# Variants of a nanobody against elongation factor 1-beta

The target is elongation factor 1-beta from the archaeal class Thermoplasmata, a nucleotide exchange factor in protein synthesis. The site addressed by the binder, a nanobody (VHH), spans several strands and their adjoining loops and mixes hydrophobic with charged side chains.

Target sequence: MNALNAGLWGRDKMGEVSMTIRIMPDDAGMDMEKLKESVVKVLPDYAKLVGTEEKPIAFGLKALLVKIIMPDQSPDELIDKISTVEHVENAEIQDLSLI

Starting nanobody: EVQLVESGGGLVQAGGSLRLSCAASGFTIDFFTMGWYRQAPGKQRVVVASIFRRSSIIYPDSVKGRFTISRDNAKNTVYLQMNSLKPEDTAVYYCAKLESWQALEIHWGQGTQVTVSS

Co-folded model of the target and the binder:
Amino acid sequence: MNALNAGLWGRDKMGEVSMTIRIMPDDAGMDMEKLKESVVKVLPDYAKLVGTEEKPIAFGLKALLVKIIMPDQSPDELIDKISTVEHVENAEIQDLSLI
Amino acid sequence: EVQLVESGGGLVQAGGSLRLSCAASGFTIDFFTMGWYRQAPGKQRVVVASIFRRSSIIYPDSVKGRFTISRDNAKNTVYLQMNSLKPEDTAVYYCAKLESWQALEIHWGQGTQVTVSS
């Protein structure tokens, strides 16, 4: 029965990655809480939000950092979804770790 | 070659005004984030005004309402109008260009001294 169940078999745990995505707004006057809300709303179901923070960069500009956990798969769809959010100038993976 | 040449600094009494100019060459200013920083003796450089590619502007609270950044694209020049100057505004003022947002690389001018006497 158990050739490796699924609980036993066939439901092998997929590897997961933790990543931090740096999001630059297209306007320094942008409401960062609204930007956060908009970005979080487009996260696909497989990407679990761990947290966010704002980081001062230069020229008084702040970036939004979004930390997520997702399956070990291409991040391209995730980055594409975030990049379509209004007022996102750039979205870039800052770090990525297998868990 | 990118060059930023500041002018307009000097000695002024408290409550007075100065206008700084930053003449830019080697690039077109309206395609880049530009700003003014200042550095008092023994302190770090800190931003006092920024103007972004889409023309949004940032001021820290310490100068908001007193300082105005602007640009004249025909002259390729960025300005800082400084009003109601205080002794605390005494510093070397630097024009700055953001070269790369990814590397956060900044090109600096040579600076112009502003001294505000009591």

Numbering is sequential along each chain and follows no antibody scheme. The target's strands contribute R22, M24, I57, A58, L61, E89, N90 and E92 to the site, and its loops contribute D26, D27, A28, F59, G60 and H87.

Nothing here is measured in the laboratory: both the structures and the effects of the edits are computed. Each mutant is compared with its parent, the best design up to that point, and all edits are in the nanobody.

1. S56→P alters a CDR2 serine that hydrogen-bonds to target D27. The edit is predicted to weaken binding. The mutant has no reliable pose from which to read contacts, but proline lacks both a hydroxyl and a backbone NH, so it probably forfeits the bond and may also distort the loop.

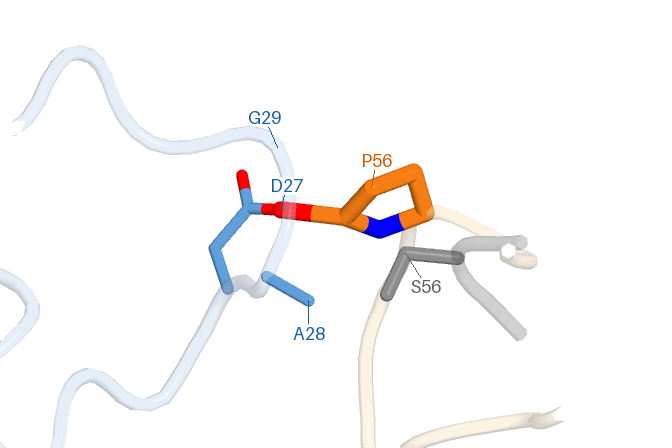
S56→P near target D27, A28 and G29, with the old side chain in gray, the new one in orange and target residues in blue. Each close-up shows one of several predicted models, with close polar atoms joined by dashes; some don't hold up in repeat predictions, and the text doesn't count them.

2. W101→P replaces a CDR3 tryptophan that rests against target M24. The change is predicted to be neutral, and the parent is retained. Proline only grazes target R22 and M24, while the neighboring binder residue Q102 gains a backbone hydrogen bond to R22, which may offset the lost packing.

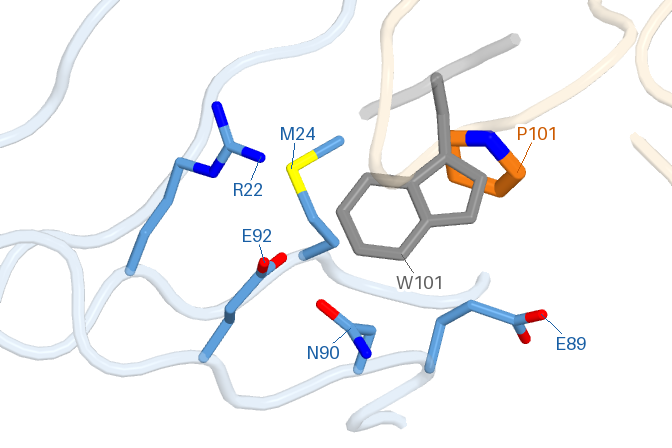
W101→P with target R22, M24, E89, N90 and E92.

3. S50→I + K97→V changes a CDR2 serine that lies against target F59 and hydrogen-bonds to its backbone, along with a CDR3 lysine in marginal contact with F59. Together the edits are expected to reduce affinity greatly. No dependable complex emerges. Isoleucine cannot make the serine's side-chain bond and may crowd the target loop, although the two edits are not separated.

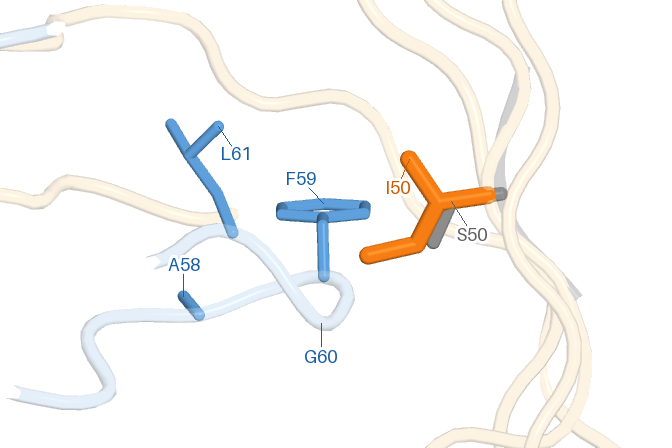
S50→I overlaid on the parent's pose, with target A58, F59, G60 and L61.

4. T33→Y edits a CDR1 threonine in contact with target F59. It is predicted to be strongly deleterious. The nanobody cannot be placed with confidence, so contacts offer no explanation. One possibility is that the rigid ring carries its hydroxyl to a spot where it cannot be accommodated.

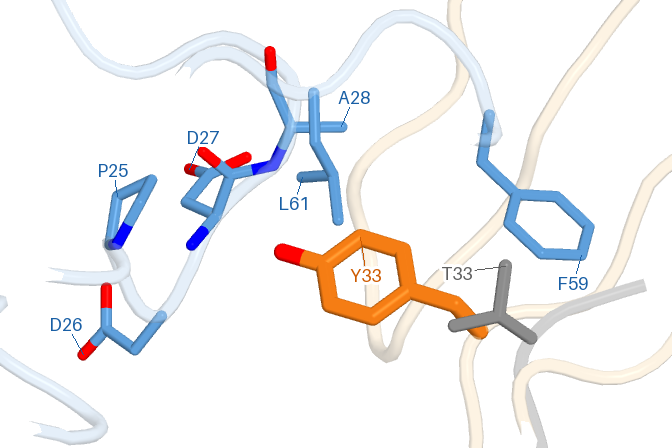
T33→Y among target D26, D27, A28, F59 and L61.

5. F52→Y + I106→L combines edits to a CDR2 phenylalanine touching target A28, F59 and L61 and a CDR3 isoleucine touching F59. The pair is predicted to weaken binding sharply, and the pose becomes uncertain. Both edits are chemically conservative, which suggests little tolerance near F59 for an added hydroxyl, a shifted methyl branch or both.

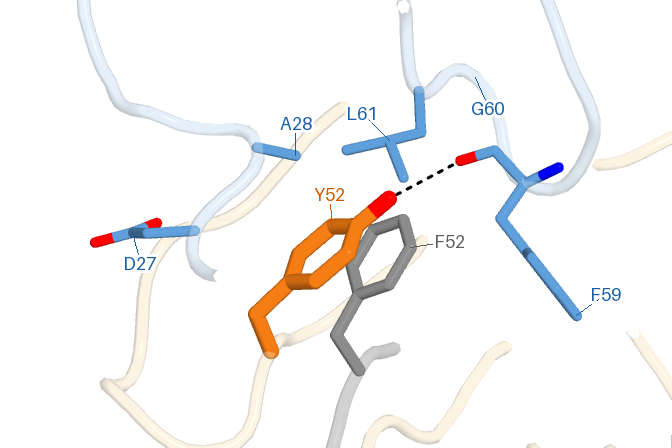
F52→Y with target D27, A28, F59, G60 and L61.

6. A96→Y replaces an alanine at the base of CDR3 whose methyl group meets target F59. A large reduction in affinity is expected. No trustworthy arrangement of the two chains results. The alanine appears to line a pocket for F59, and a tyrosine would probably fill the space that the target's ring needs.

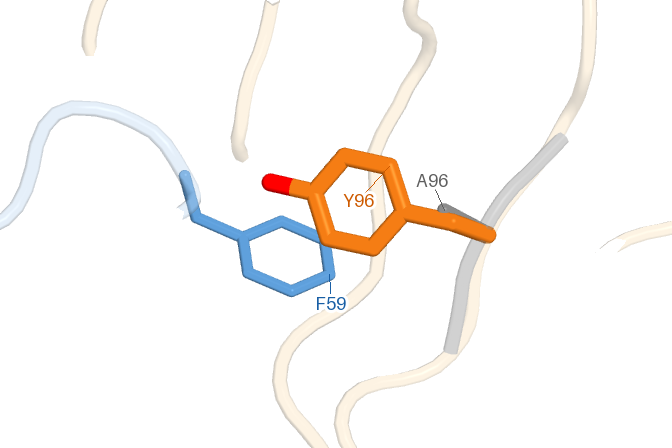
A96→Y overlaid on the parent's pose, beside target F59.

7. G35→A adds a methyl group to a CDR1 glycine that only brushes target F59. The edit is predicted to be highly deleterious and leaves no well-defined pose. Glycine may matter for the room it leaves around the ring, or for the backbone geometry it permits. A residue with almost no contact is therefore not necessarily free to vary.

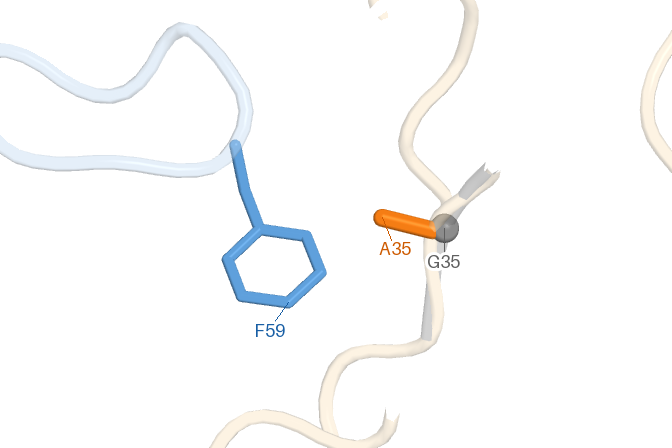
G35→A and target F59, shown in the parent's pose.

8. L104→K changes a CDR3 leucine that sits against target I57. This mutant is expected to have much lower affinity, and its contacts cannot be assigned reliably. A charged side chain is probably a poor substitute for leucine on this hydrophobic patch, and the target's nearby R22 may repel it.

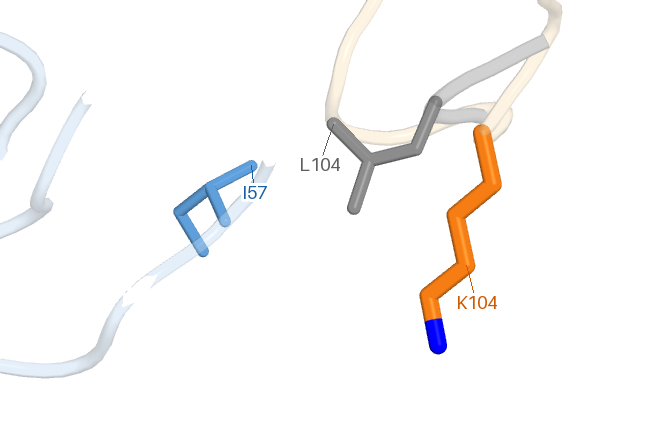
L104→K and target I57, shown in the parent's pose.

9. W101→S removes the CDR3 indole that contacts target M24. Predicted affinity is essentially unchanged, so the starting design remains the parent. Serine makes only glancing contact with target R22, M24 and E89. With two small replacements tolerated, the tryptophan seems to bring little net benefit in this background.

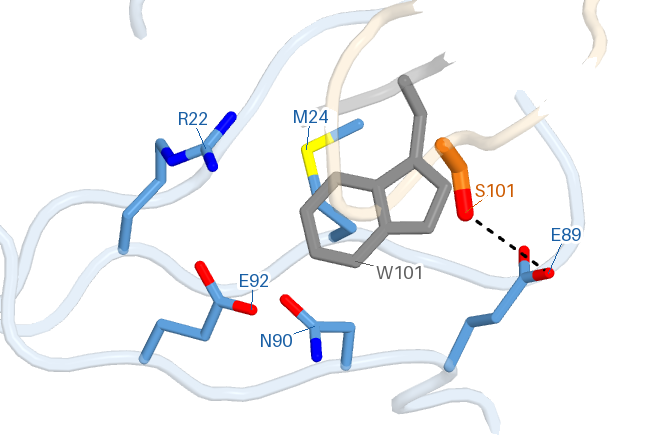
W101→S with target R22, M24, E89, N90 and E92.

10. T33→I + I58→H alters the CDR1 threonine next to target F59 and a CDR2 isoleucine lying over target A28 and G60. The combination is predicted to strengthen binding and becomes the parent. Both new residues keep their predecessors' partners, and binder W101 gains contact with target E89. Isoleucine retains threonine's branched shape without its hydroxyl, which plausibly suits the nonpolar ring of F59, but neither edit can be credited alone.

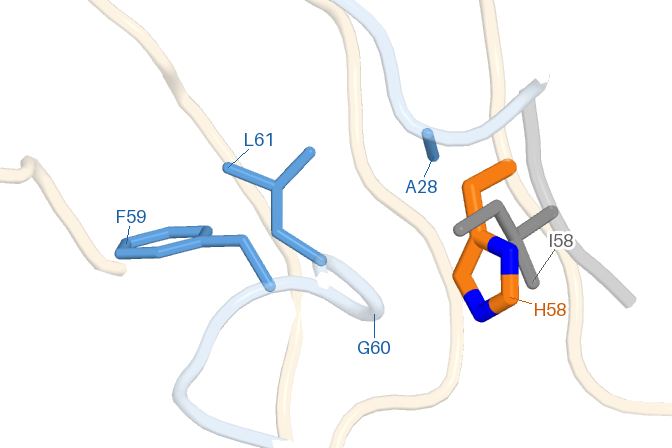
I58→H with target A28, F59, G60 and L61.

11. S50→L + W101→N replaces the serine bonded to the target's F59 backbone and the CDR3 tryptophan, which in this parent touches target M24, L61, E89 and N90 and makes a backbone hydrogen bond to R22. The edits are expected to reduce affinity severely. No credible pose is obtained. Suspicion falls on the loss of the small, hydrogen-bonding S50, shared with mutant 3, though the asparagine may contribute.

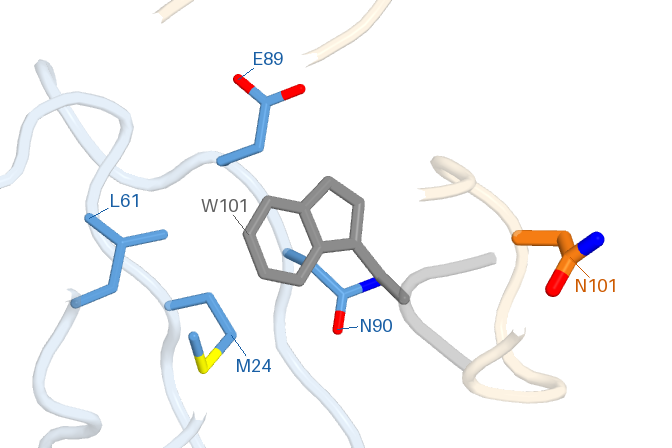
W101→N overlaid on the parent's pose, with target M24, L61, E89 and N90.

12. I33→W + R53→N changes the isoleucine against target F59 and a CDR2 arginine that forms a salt bridge with target E89. The pair is predicted to be deleterious. Tryptophan reaches target D27, A28, F59 and L61, whereas asparagine finds no stable partner. Binder Q102 gains a hydrogen bond to target E92, but binder F52 and L104 lose contact with target L61 and R22, respectively. The missing salt bridge and disturbed packing may outweigh the tryptophan's wider reach.

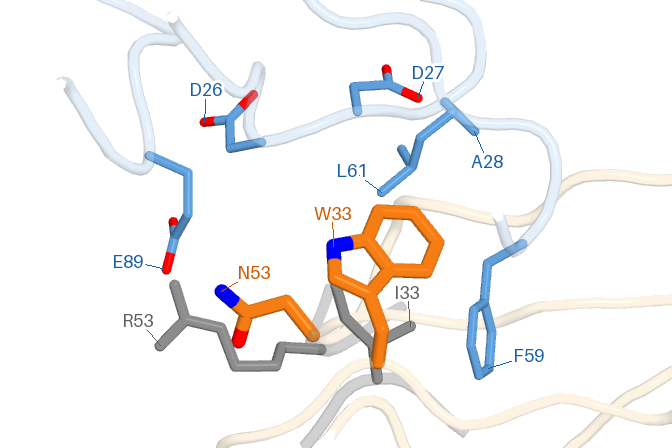
I33→W + R53→N with target D26, D27, A28, F59, L61 and E89.

13. W101→P is now made in the parent carrying I33 and H58, where the tryptophan contacts target M24, L61, E89 and N90 and its backbone bonds to R22. The edit is expected to enhance affinity and is carried forward. Proline keeps the backbone bond and all of these partners except L61, while binder L98 gains contact with target M24. Its compact ring may stiffen CDR3 and let the loop settle closer. The same edit is neutral in mutant 2, so its value appears to depend on the surrounding sequence.

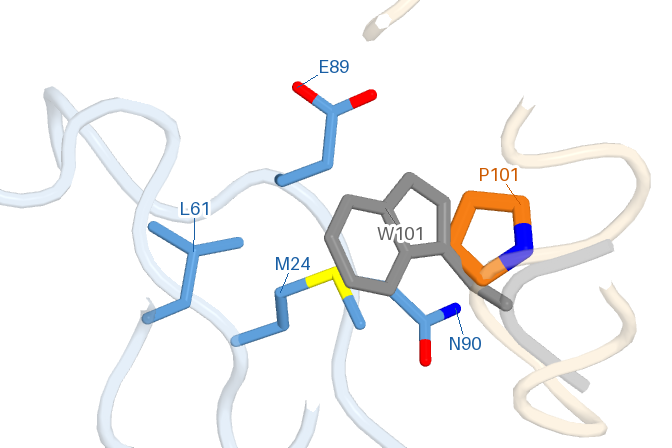
W101→P with target M24, L61, E89 and N90.

14. A103→T edits a CDR3 alanine at the fringe of the interface, just within reach of target R22. It is predicted to be beneficial, and this mutant becomes the parent. Threonine's contact with R22 is equally faint, so the contacts do not explain the gain. An effect of the branched side chain on loop conformation is possible.

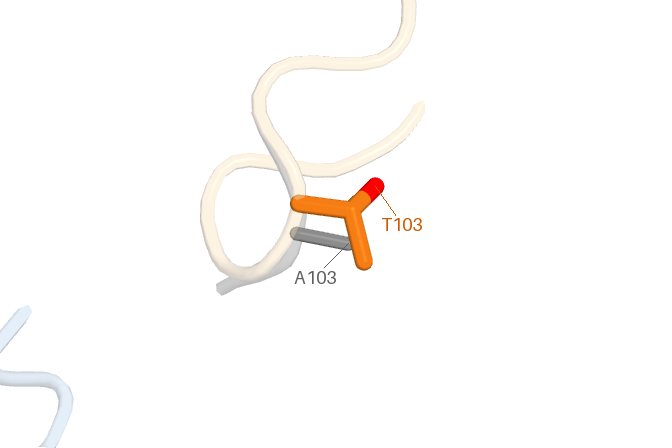
A103→T, with no target residue close enough to be drawn.

15. S50→D puts a carboxylate in place of the hydroxyl that bonds to the target's F59 backbone. Binding is predicted to weaken greatly, and no reliable complex is found. Burying a charge beside F59 is probably costly. Isoleucine, leucine and aspartate are also all larger than serine, consistent with a position that needs a small, neutral hydrogen-bonding group.

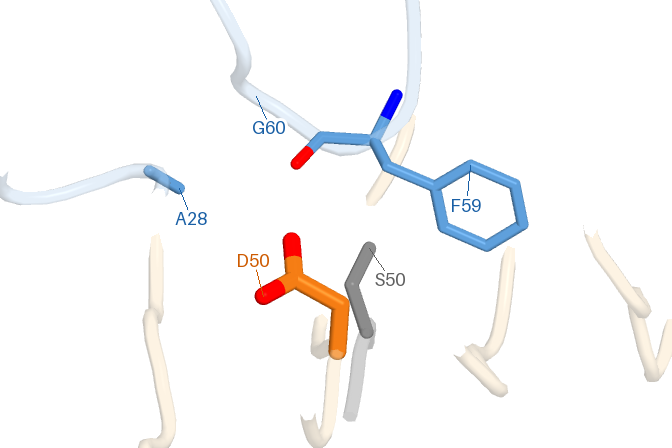
S50→D with target A28, F59 and G60.

16. L104→D replaces the CDR3 leucine, which in this parent lies against both R22 and I57 of the target. The edit is predicted to be strongly deleterious. Aspartate forms a salt bridge with R22 and still touches I57, but binder Q102 loses its backbone hydrogen bond to R22. The new ion pair apparently cannot repay the loss of that bond and of nonpolar surface. As lysine also fares badly here, hydrophobic character seems to count for more than charge matching.

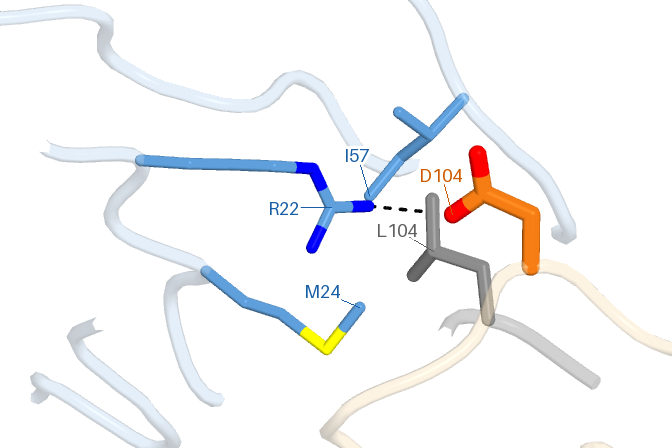
L104→D with target R22, M24 and I57.

The best design overall is mutant 14, which carries T33→I + I58→H + W101→P + A103→T. Its interface is modelled with confidence, and it is predicted to bind far more strongly than the starting nanobody.

Final nanobody: EVQLVESGGGLVQAGGSLRLSCAASGFTIDFFIMGWYRQAPGKQRVVVASIFRRSSIHYPDSVKGRFTISRDNAKNTVYLQMNSLKPEDTAVYYCAKLESPQTLEIHWGQGTQVTVSS

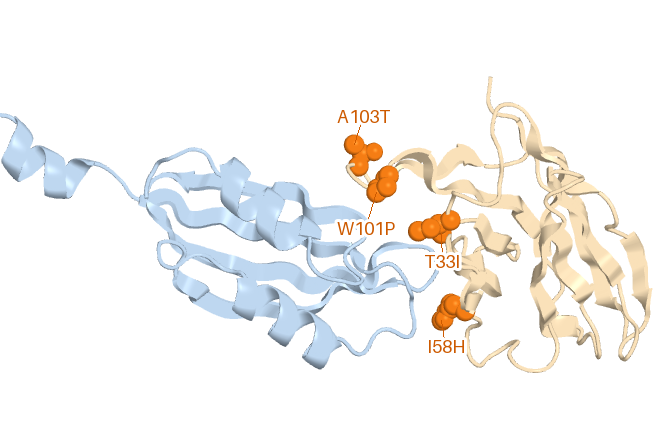
The whole final complex, with the target in pale blue, the binder in pale orange and the side chains that differ from the start as orange spheres.

The predictions favor a binder that encloses target F59 in a close-fitting, mostly nonpolar pocket. Binder I33, Y37, V47, S50, A96, L98 and I106 line it, and Y37 and S50 also hydrogen-bond to the F59 backbone. Small residues are preferred at binder positions 35, 50 and 96. Nearby, binder F52 covers target A28 and L61, and H58 covers A28 and G60, although H58 and I33 are supported only as a pair.

Around this core, the favored design meets the target's acidic residues with complementary groups: binder R53 pairs with E89, R54 with D26 and S56 with D27. In CDR3, the predictions favor a hydrophobic L104 against target I57 and R22, backbone hydrogen bonds from positions 101 and 102 to R22 and, in the final background, proline at 101 and threonine at 103. They disfavor added bulk at the pocket's small positions, tyrosine at 33, proline at 56 and charge at 50 or 104, even where that charge creates a salt bridge.